# A nanobody against a cyanophycin synthase-like domain

The surface this nanobody covers is a patchwork of helices and loops, with hydrocarbon side chains lying beside polar groups and exposed backbone. It belongs to a cyanophycin synthase-like N-terminal domain-containing protein from an unclassified Eggerthella.

Target sequence: MCSGELPLRALRVRVRPDRVEVEIVVAAERYAQTDSKLIAECLGHVPTLGQHACRNSVGPVFAAVMRSTSTPHLLEHLVIDAQTRAAKDPNRVFTGTTQWSAGDGLIAHVAFSYEDDLVALDALNRSLSFLNGVLIDQRG

Starting nanobody: QVQLQESGGGLVQAGGSLRLSCAASGSIASNAVMTWYRQAPGKQREWVATMFSPENIFYASSVEGRFTLSRDNAKNTVYLQMNSLKPEDTAVYYCNLWQGRAQYWGQGTQVTVSS

Predicted starting complex, target first:
């Protein structure tokens, strides 16, 4: 049986001069939030995930909140990590934001800076594929 | 440049305990990411635990509640306390450090848990 709908789908992707903006549709509430099991699987593949700077109410880095945040927020940080590993400039820092849409709790607005837009779009595709695979396996 | 050396492995009966050490040859940055992996013969390397800071430590589900990661900054050493050991914990355990963009590996220490 095939899933008719991926847990997270990129609805719109816009490449701006200084950032990529993407609308992420979350297919169901069961896919919308992180938990310890999801994060454990992510850390097995992305060991530096928690060290990115992150504006949040708990602490200075993503690790402070990543056990209990939105899956689009996790996606943002997966993209940031993938770009960091691919960056030509070893001192380049990538930043991003994630917010739920005001009108619907299952659509999120994700944005992230980039060095190279093709690298950023590849990072987005790979991160979505990875995260969707884990979500289907654990919660599908 | 950092060199990592694991120690503390050995043979232990099921239910027993071991403490692994990972000593660094130089300073470990406060924001360094320290990870333990393990690999049993014929199997893929498995993530065990990661410390981003003393407040942000994460464990694989297979070891959570039994293993504890800690750090002694004065000694530039990270410890993995392993309690209630099971035969399936048998593996070579590797210490890994990310500091900036650099990644460092130890040589590994064997842990064998007999039934």
């Amino acid at each position: 049986m095939c899933s008719g709908e991926l847990p997270l789908r990129a609805l719109r992707v816009r490449v701006r001069p200084d950032r990529v903006e993407v609308e992420i549709v979350v297919a169901a509430e069961r896919y919308a939030q992180t938990d310890s099991k999801l994060i454990a699987e992510c850390l097995g593949h992305v060991p530096t995930l928690g060290q990115h700077a992150c504006r949040n109410s708990v602490g200075p880095v993503f690790a402070a909140v990543m056990r209990s945040t939105s899956t689009p927020h996790l996606l943002e940080h997966l993209v940031i990590d993938a770009q960091t590993r691919a960056a030509k400039d070893p001192n380049r820092v990538f930043t991003g934001t994630t917010q739920w849409s005001a009108g619907d709790g299952l659509i999120a607005h994700v944005a992230f800076s980039y060095e190279d837009d093709l690298v950023a779009l590849d990072a987005l595709n790979r991160s979505l594929s990875f995260l969707n695979g884990v979500l289907i396996d654990q919660r599908g | 440049q950092v060199q990592l050396q694991e120690s503390g492995g050995g043979l232990v009966q099921a239910g027993g305990s071991l403490r692994l050490s990972c000593a660094a040859s130089g300073s470990i940055a406060s924001n360094a990411v320290m990870t333990w992996y393990r690999q049993a013969p014929g199997k893929q390397r498995e993530w065990v635990a990661t410390m981003f800071s003393p407040e942000n430590i994460f464990y694989a589900s297979s070891v959570e509640g039994r293993f504890t990661l800690s750090r002694d900054n004065a000694k530039n050493t990270v410890y993995l306390q392993m309690n209630s050991l099971k035969p399936e914990d048998t593996a070579v355990y590797y210490c890994n450090l990310w500091q900036g963009r650099a990644q460092y590996w130890g040589q590994g220490t064997q842990v064998t848990v007999s039934s």

Every structure and binding change here comes from computation, and none has been measured. Residues are numbered sequentially along each chain, without an antibody numbering scheme. Each mutation is made in the nanobody, on the best design so far, and is judged against that design.

## CDR2 and the surface from Ile39 to Arg67

Mutant 1. May I ask whether asparagine 56 to aspartate is bad news for binding?

Result: Yes, the prediction is much worse, and the starting design stays. The nanobody's Asn56 rests against the target's Ala63, whereas the mutant cannot be placed reliably. Aspartate has nearly the same shape, which suggests that the added charge or the loss of the amide is responsible.

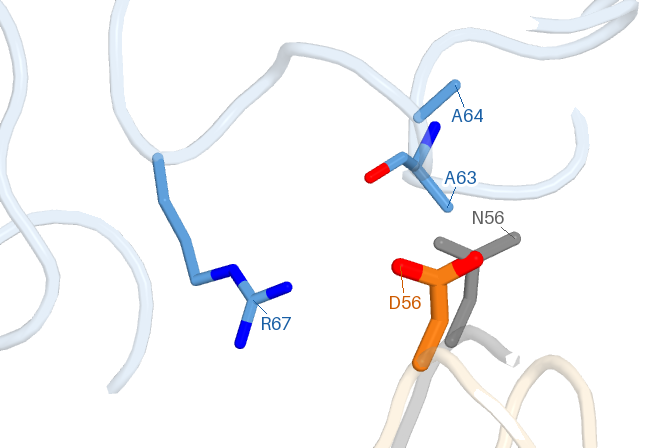
Asparagine 56 to aspartate near Ala63, Ala64 and Arg67, with the old side chain gray, the new one orange and target residues blue. In every panel, a dashed line is a polar contact in that particular model; the discussion ignores those that don't recur across predictions.

Mutant 2. Is binding worse or better with isoleucine 57 to serine?

Result: Better, by prediction, and this becomes the best design so far. Both residues hydrogen-bond to the target's Arg67 through their backbone, while the nanobody's Phe52 loses a backbone hydrogen bond to the target's Gln51. These contacts do not explain the gain. Shedding a greasy side chain that had no partner on the target may help.

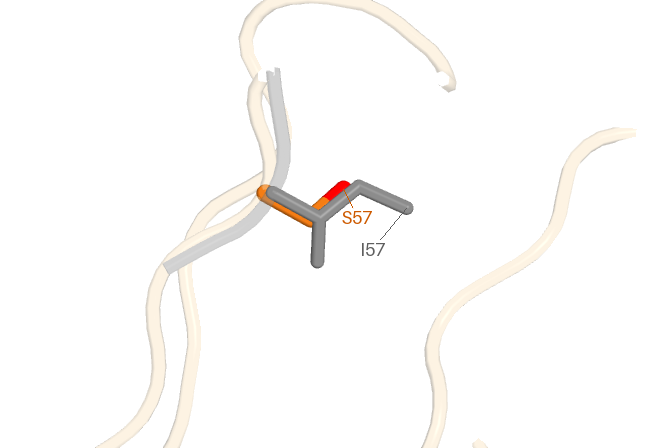
Isoleucine 57 to serine, with no target residue close enough to be drawn.

Mutant 3. Does phenylalanine 58 to leucine impair binding?

Result: Yes, predicted binding is badly impaired. The nanobody's Phe58 lies against the target's Ile39, Leu43, Ala63, Met66 and Arg67, a largely hydrophobic patch. With leucine, no dependable complex emerges. Leucine is hydrophobic too, so the site probably needs the reach and flat face of the ring.

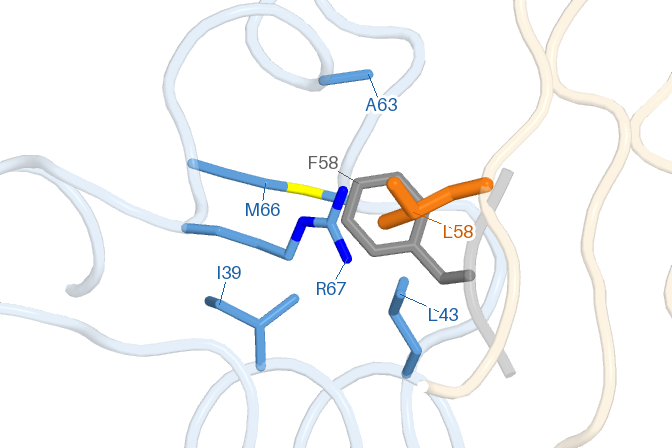
Phenylalanine 58 to leucine among the target's Ile39, Leu43, Ala63, Met66 and Arg67.

Mutant 4. What is the verdict on threonine 50 to isoleucine: tighter, looser or the same?

Result: Looser, as modelled. The nanobody's Thr50 only grazes the target's Pro47, while isoleucine reaches the target's Leu43. The nanobody also gains a hydrogen bond from framework Trp47 to the backbone of the target's Ala40, and a contact from Trp98 to the target's Arg85. However, its Ser57 loses the bond to Arg67 and its Phe58 leaves Ile39. The extra bulk seems to nudge CDR2 off contacts worth more than the new ones.

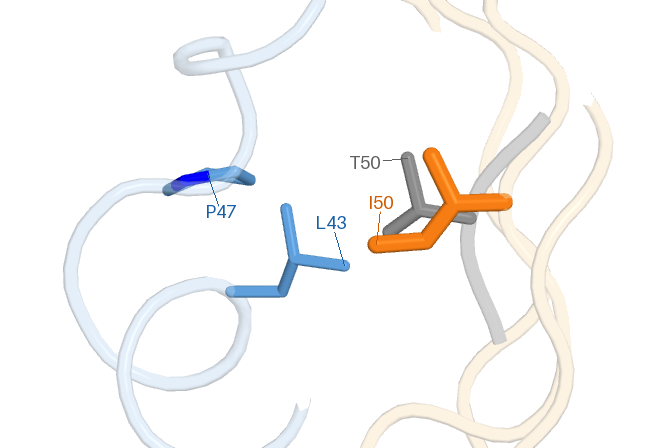
Threonine 50 to isoleucine beside the target's Leu43 and Pro47.

Mutant 5. Is phenylalanine 58 to tryptophan bad news for binding?

Result: Yes, it is predicted to be very bad news. The phenyl ring's contacts with the target's Ile39, Leu43, Ala63, Met66 and Arg67 give way to an uncertain placement of the nanobody. Tryptophan keeps the aromatic character, but its double ring is probably too large for the space.

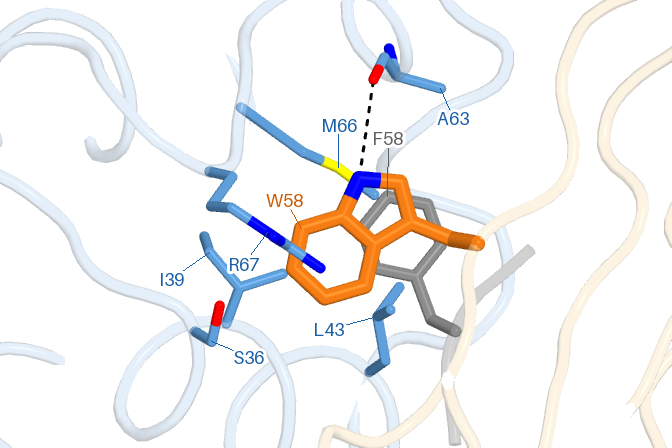
Phenylalanine 58 to tryptophan near the target's Ser36, Ile39, Leu43, Ala63, Met66 and Arg67.

Mutant 6. With serine now at position 57, is binding worse or better with asparagine 56 to aspartate?

Result: Far worse, in the prediction. Asparagine again touches the target's Ala63, and aspartate again leaves the binding mode unresolved. Changing the neighboring residue has not made the carboxylate acceptable.

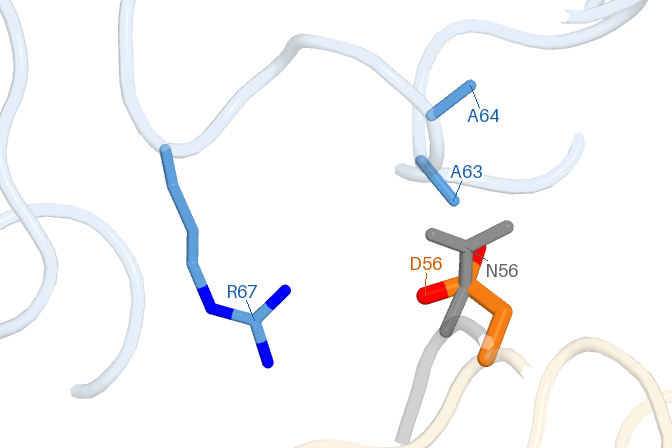
Asparagine 56 to aspartate, laid onto the earlier design's pose, near the target's Ala63, Ala64 and Arg67.

## CDR3 and the stretch from Thr84 to Pro90

Mutant 7. Does arginine 101 to leucine impair binding?

Result: Yes, computed binding is weaker. In the best design so far, Arg101 hydrogen-bonds to the backbone of the target's Thr84 and lies along Thr84, Ala87 and Pro90. Leucine keeps only the Pro90 contact. It is shorter and has no side-chain donor, so this edge of the site appears to suit a long residue with a polar tip.

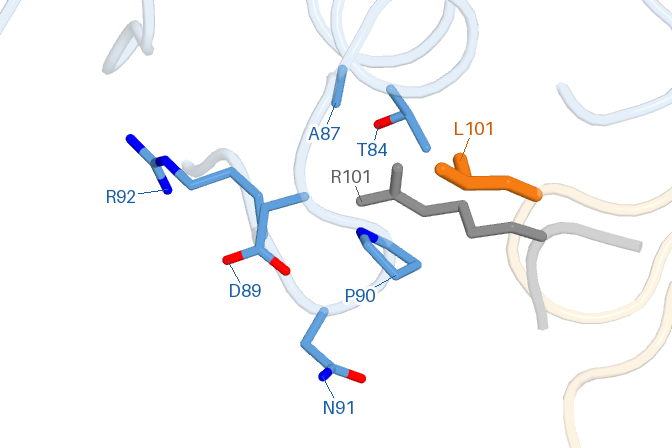
Arginine 101 to leucine near the target's Thr84, Ala87, Asp89, Pro90, Asn91 and Arg92.

## CDR2 from position 52 to position 57

Mutant 8. Tighter, looser or the same: what is the verdict on phenylalanine 52 to leucine?

Result: Much looser, by prediction. The nanobody's Phe52 nestles among the target's Leu43, Pro47, Thr48, Gly50, Gln51, Ala63 and Met66, bridging separate stretches of chain. The leucine mutant finds no trustworthy position on the target. A smaller, branched side chain probably cannot span those surfaces.

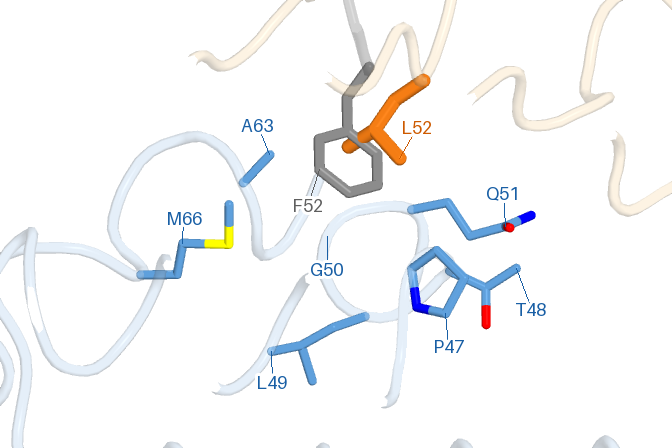
Phenylalanine 52 to leucine among the target's Pro47, Thr48, Leu49, Gly50, Gln51, Ala63 and Met66.

Mutant 9. May I ask whether phenylalanine 52 to valine is bad news for binding?

Result: Yes, the expected loss is large. Valine is shorter still, and this complex also cannot be modelled with confidence. It would presumably leave empty much of the space that the ring fills between the target's Pro47, Gln51 and Met66.

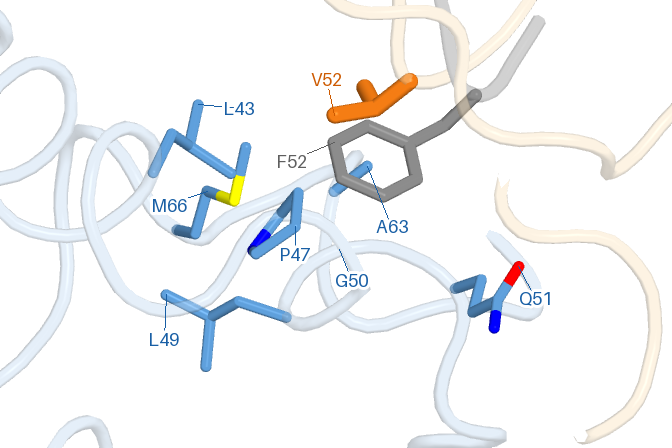
Phenylalanine 52 to valine near the target's Leu43, Pro47, Leu49, Gly50, Gln51, Ala63 and Met66.

Mutant 10. Is binding worse or better with serine 57 to proline?

Result: Better, as computed, and proline is carried forward in the best design so far. The backbone hydrogen bond to the target's Arg67 survives, as it can when the residue takes part through its carbonyl oxygen. The nanobody's Asn31 now touches the target's Gln51, its Ser53 makes a backbone hydrogen bond to that same glutamine, and its Pro54 meets the target's Pro60. Its Arg101 loses the bond to Thr84.

Isoleucine, serine and proline all make the same direct contact, so the differences probably arise through the loop. Proline restricts the backbone and may hold CDR2 in a shape that fits.

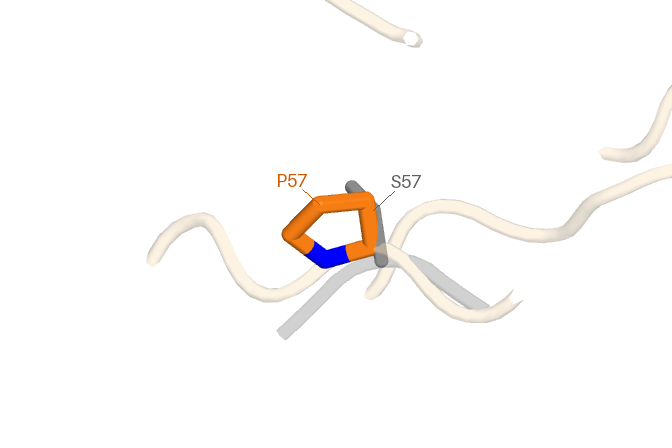
Serine 57 to proline, with no target residue near enough to be drawn.

## CDR3 beside Thr48 and Arg85

Mutant 11. Does tryptophan 98 to arginine impair binding?

Result: Yes, severely, in the prediction. The nanobody's Trp98 lies against the target's Thr48 and Arg85, and its replacement yields no credible complex. Arginine removes a broad aromatic face and would bring a positive charge close to Arg85. Either could account for the loss.

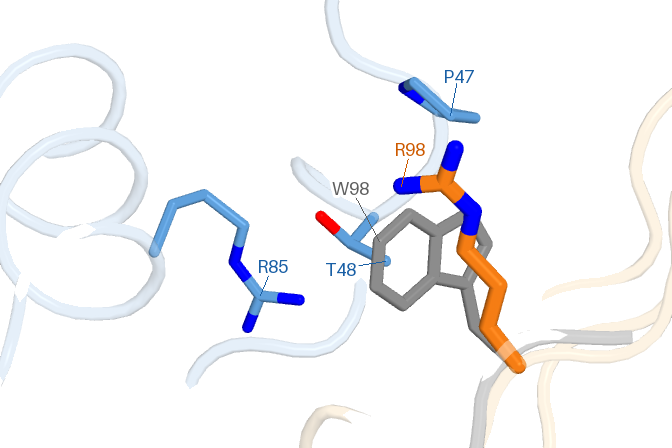
Tryptophan 98 to arginine, laid onto the earlier design's pose, near the target's Pro47, Thr48 and Arg85.

## CDR1, CDR2 and the surface around Gln51 and Ala63

Mutant 12. With proline at position 57, what is the verdict on asparagine 56 to aspartate: tighter, looser or the same?

Result: Predicted to be far looser. In this background Asn56 touches the target's Ala63 and hydrogen-bonds both to its backbone and to Arg67. With aspartate, the placement is once more uncertain. A salt bridge to Arg67 might seem attractive, but a carboxylate cannot donate a hydrogen bond to a backbone carbonyl. Since aspartate also fares poorly in designs without that bond, the cost of burying a charge beside Ala63 may be the more general reason.

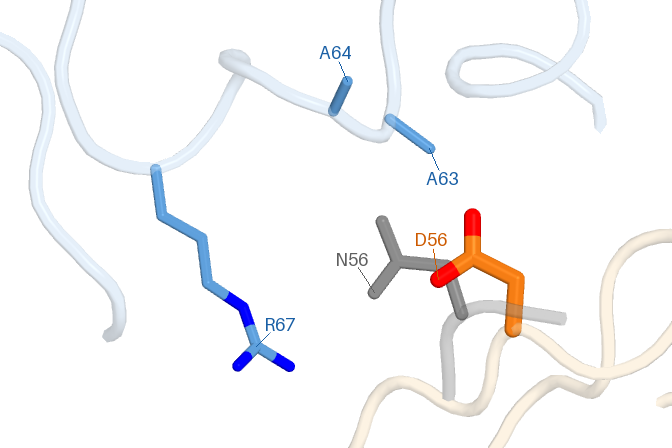
Asparagine 56 to aspartate beside the target's Ala63, Ala64 and Arg67.

Mutant 13. Is phenylalanine 52 to arginine bad news for binding?

Result: Yes, modelled binding is much worse, and no reliable arrangement is found. Arginine has length, but it puts a flexible, charged chain where the ring meets the target's Leu43, Pro47 and Met66. Together with leucine and valine, this suggests that the site wants both bulk and a nonpolar face.

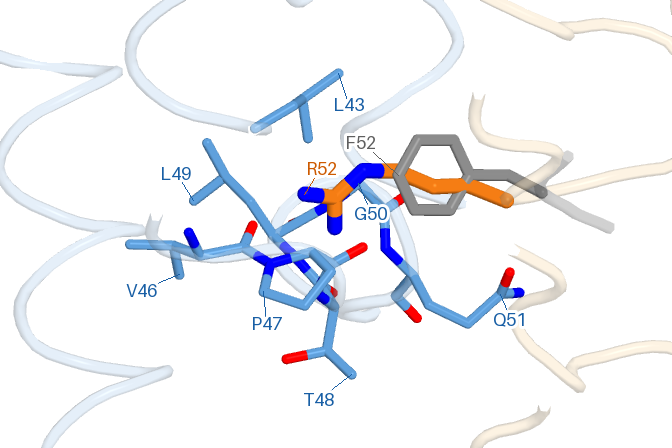
Phenylalanine 52 to arginine, laid onto the earlier design's pose, near the target's Leu43 and Val46 through Gln51.

Mutant 14. On the Pro57 design, is binding worse or better with phenylalanine 58 to tryptophan?

Result: Much worse, by prediction. This time the nanobody shifts on the target. Trp58 leaves the patch around Leu43 and Met66 to touch the target's Val13, Val15 and Leu121, and it hydrogen-bonds to the Val13 backbone. The nanobody's Phe52 loses Ala63, and its Asn31 and Ser53 lose their contacts with Gln51. The new contacts are best read as a sign of displacement, consistent with a ring too big for the original site.

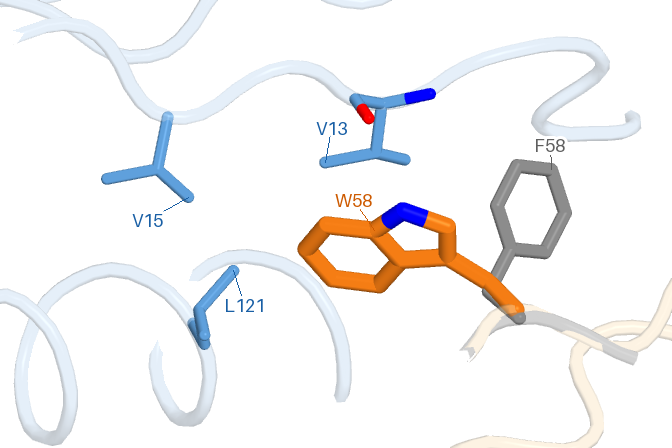
Phenylalanine 58 to tryptophan, with the old binder laid onto the new pose, near the target's Val13, Val15 and Leu121.

Mutant 15. Does valine 33 to threonine impair binding?

Result: Yes, the computed impairment is large. Val33, in CDR1, rests against the target's Gln51. Threonine is similar in size and hydrogen-bonds to that glutamine instead, but the nanobody's Asn31 contact and Ser53 backbone bond to Gln51 both disappear. The hydroxyl may draw the glutamine away from its other partners.

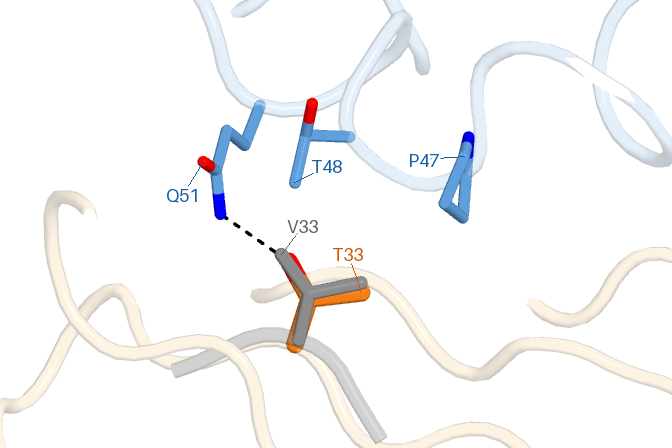
Valine 33 to threonine near the target's Pro47, Thr48 and Gln51.

Mutant 16. Does serine 53 to leucine give tighter, looser or the same binding?

Result: Far looser, as predicted. Leucine keeps the backbone hydrogen bond to the target's Gln51 and adds side-chain contact with it. However, the nanobody's Asn31 loses Gln51, and its Pro54 loses the target's Pro60. The bulkier residue probably crowds the place where CDR1 and CDR2 meet the target.

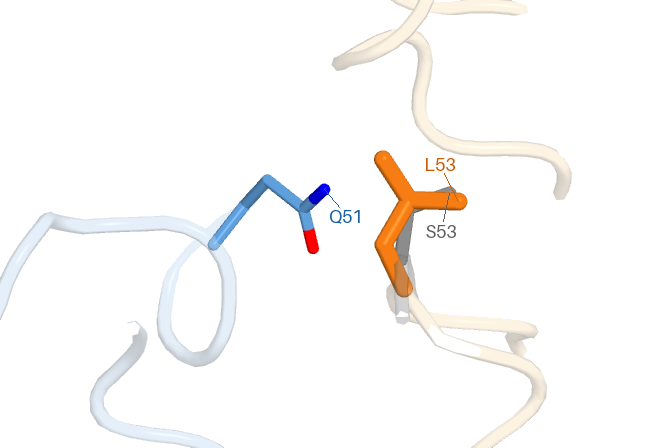
Serine 53 to leucine beside the target's Gln51.

Mutant 17. May I ask whether phenylalanine 58 to tyrosine is bad news for binding?

Result: Yes, the prediction is far worse, with the nanobody's position left in doubt. Tyrosine adds only a hydroxyl to the ring that sits against the target's Ile39, Leu43, Ala63, Met66 and Arg67. That group may lack either room or a hydrogen-bond partner. With leucine and tryptophan also disfavored, the site looks closely matched to phenylalanine.

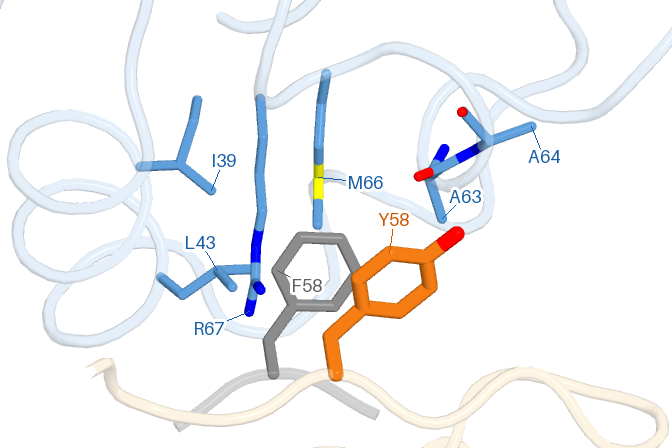
Phenylalanine 58 to tyrosine among the target's Ile39, Leu43, Ala63, Ala64, Met66 and Arg67.

## The complex as a whole

The best design overall is mutant 10. It differs from the start only by isoleucine 57 to proline, reached by way of serine. Its predicted binding is far better than that of the starting nanobody, and its interface is modelled with confidence.

Final nanobody: QVQLQESGGGLVQAGGSLRLSCAASGSIASNAVMTWYRQAPGKQREWVATMFSPENPFYASSVEGRFTLSRDNAKNTVYLQMNSLKPEDTAVYYCNLWQGRAQYWGQGTQVTVSS

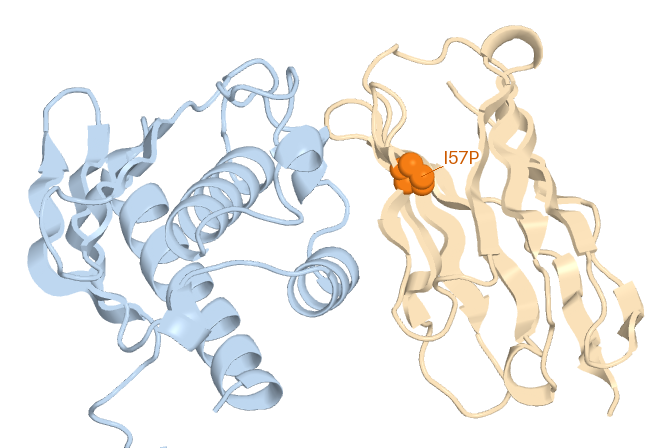
The whole final complex, with the target pale blue, the nanobody pale orange and the changed side chain, Pro57, as orange spheres.

## What this target wants from a binder

The predictions favor phenylalanine at nanobody positions 52 and 58, where both rings meet the target's Leu43, Ala63 and Met66. Framework Trp47, never mutated here, covers the target's Ala40, Leu43 and Gly44 alongside them. In CDR3, the predictions favor aromatic Trp98 against the target's Thr48 and Arg85, and long, hydrogen-bonding Arg101 near its Ala87 and Pro90.

Around these anchors, they favor a neutral amide at nanobody position 56 and proline at 57, whose backbone bonds to the target's Arg67. Small residues do best at 50 and 53, and nonpolar valine at 33 beside the target's Gln51.

They argue against shrinking either phenylalanine, enlarging Phe58, placing a charge at 52, 56 or 98, and adding hydrophobic bulk at 50 or 53. They also warn against winning a new contact at the cost of those that neighboring residues already make.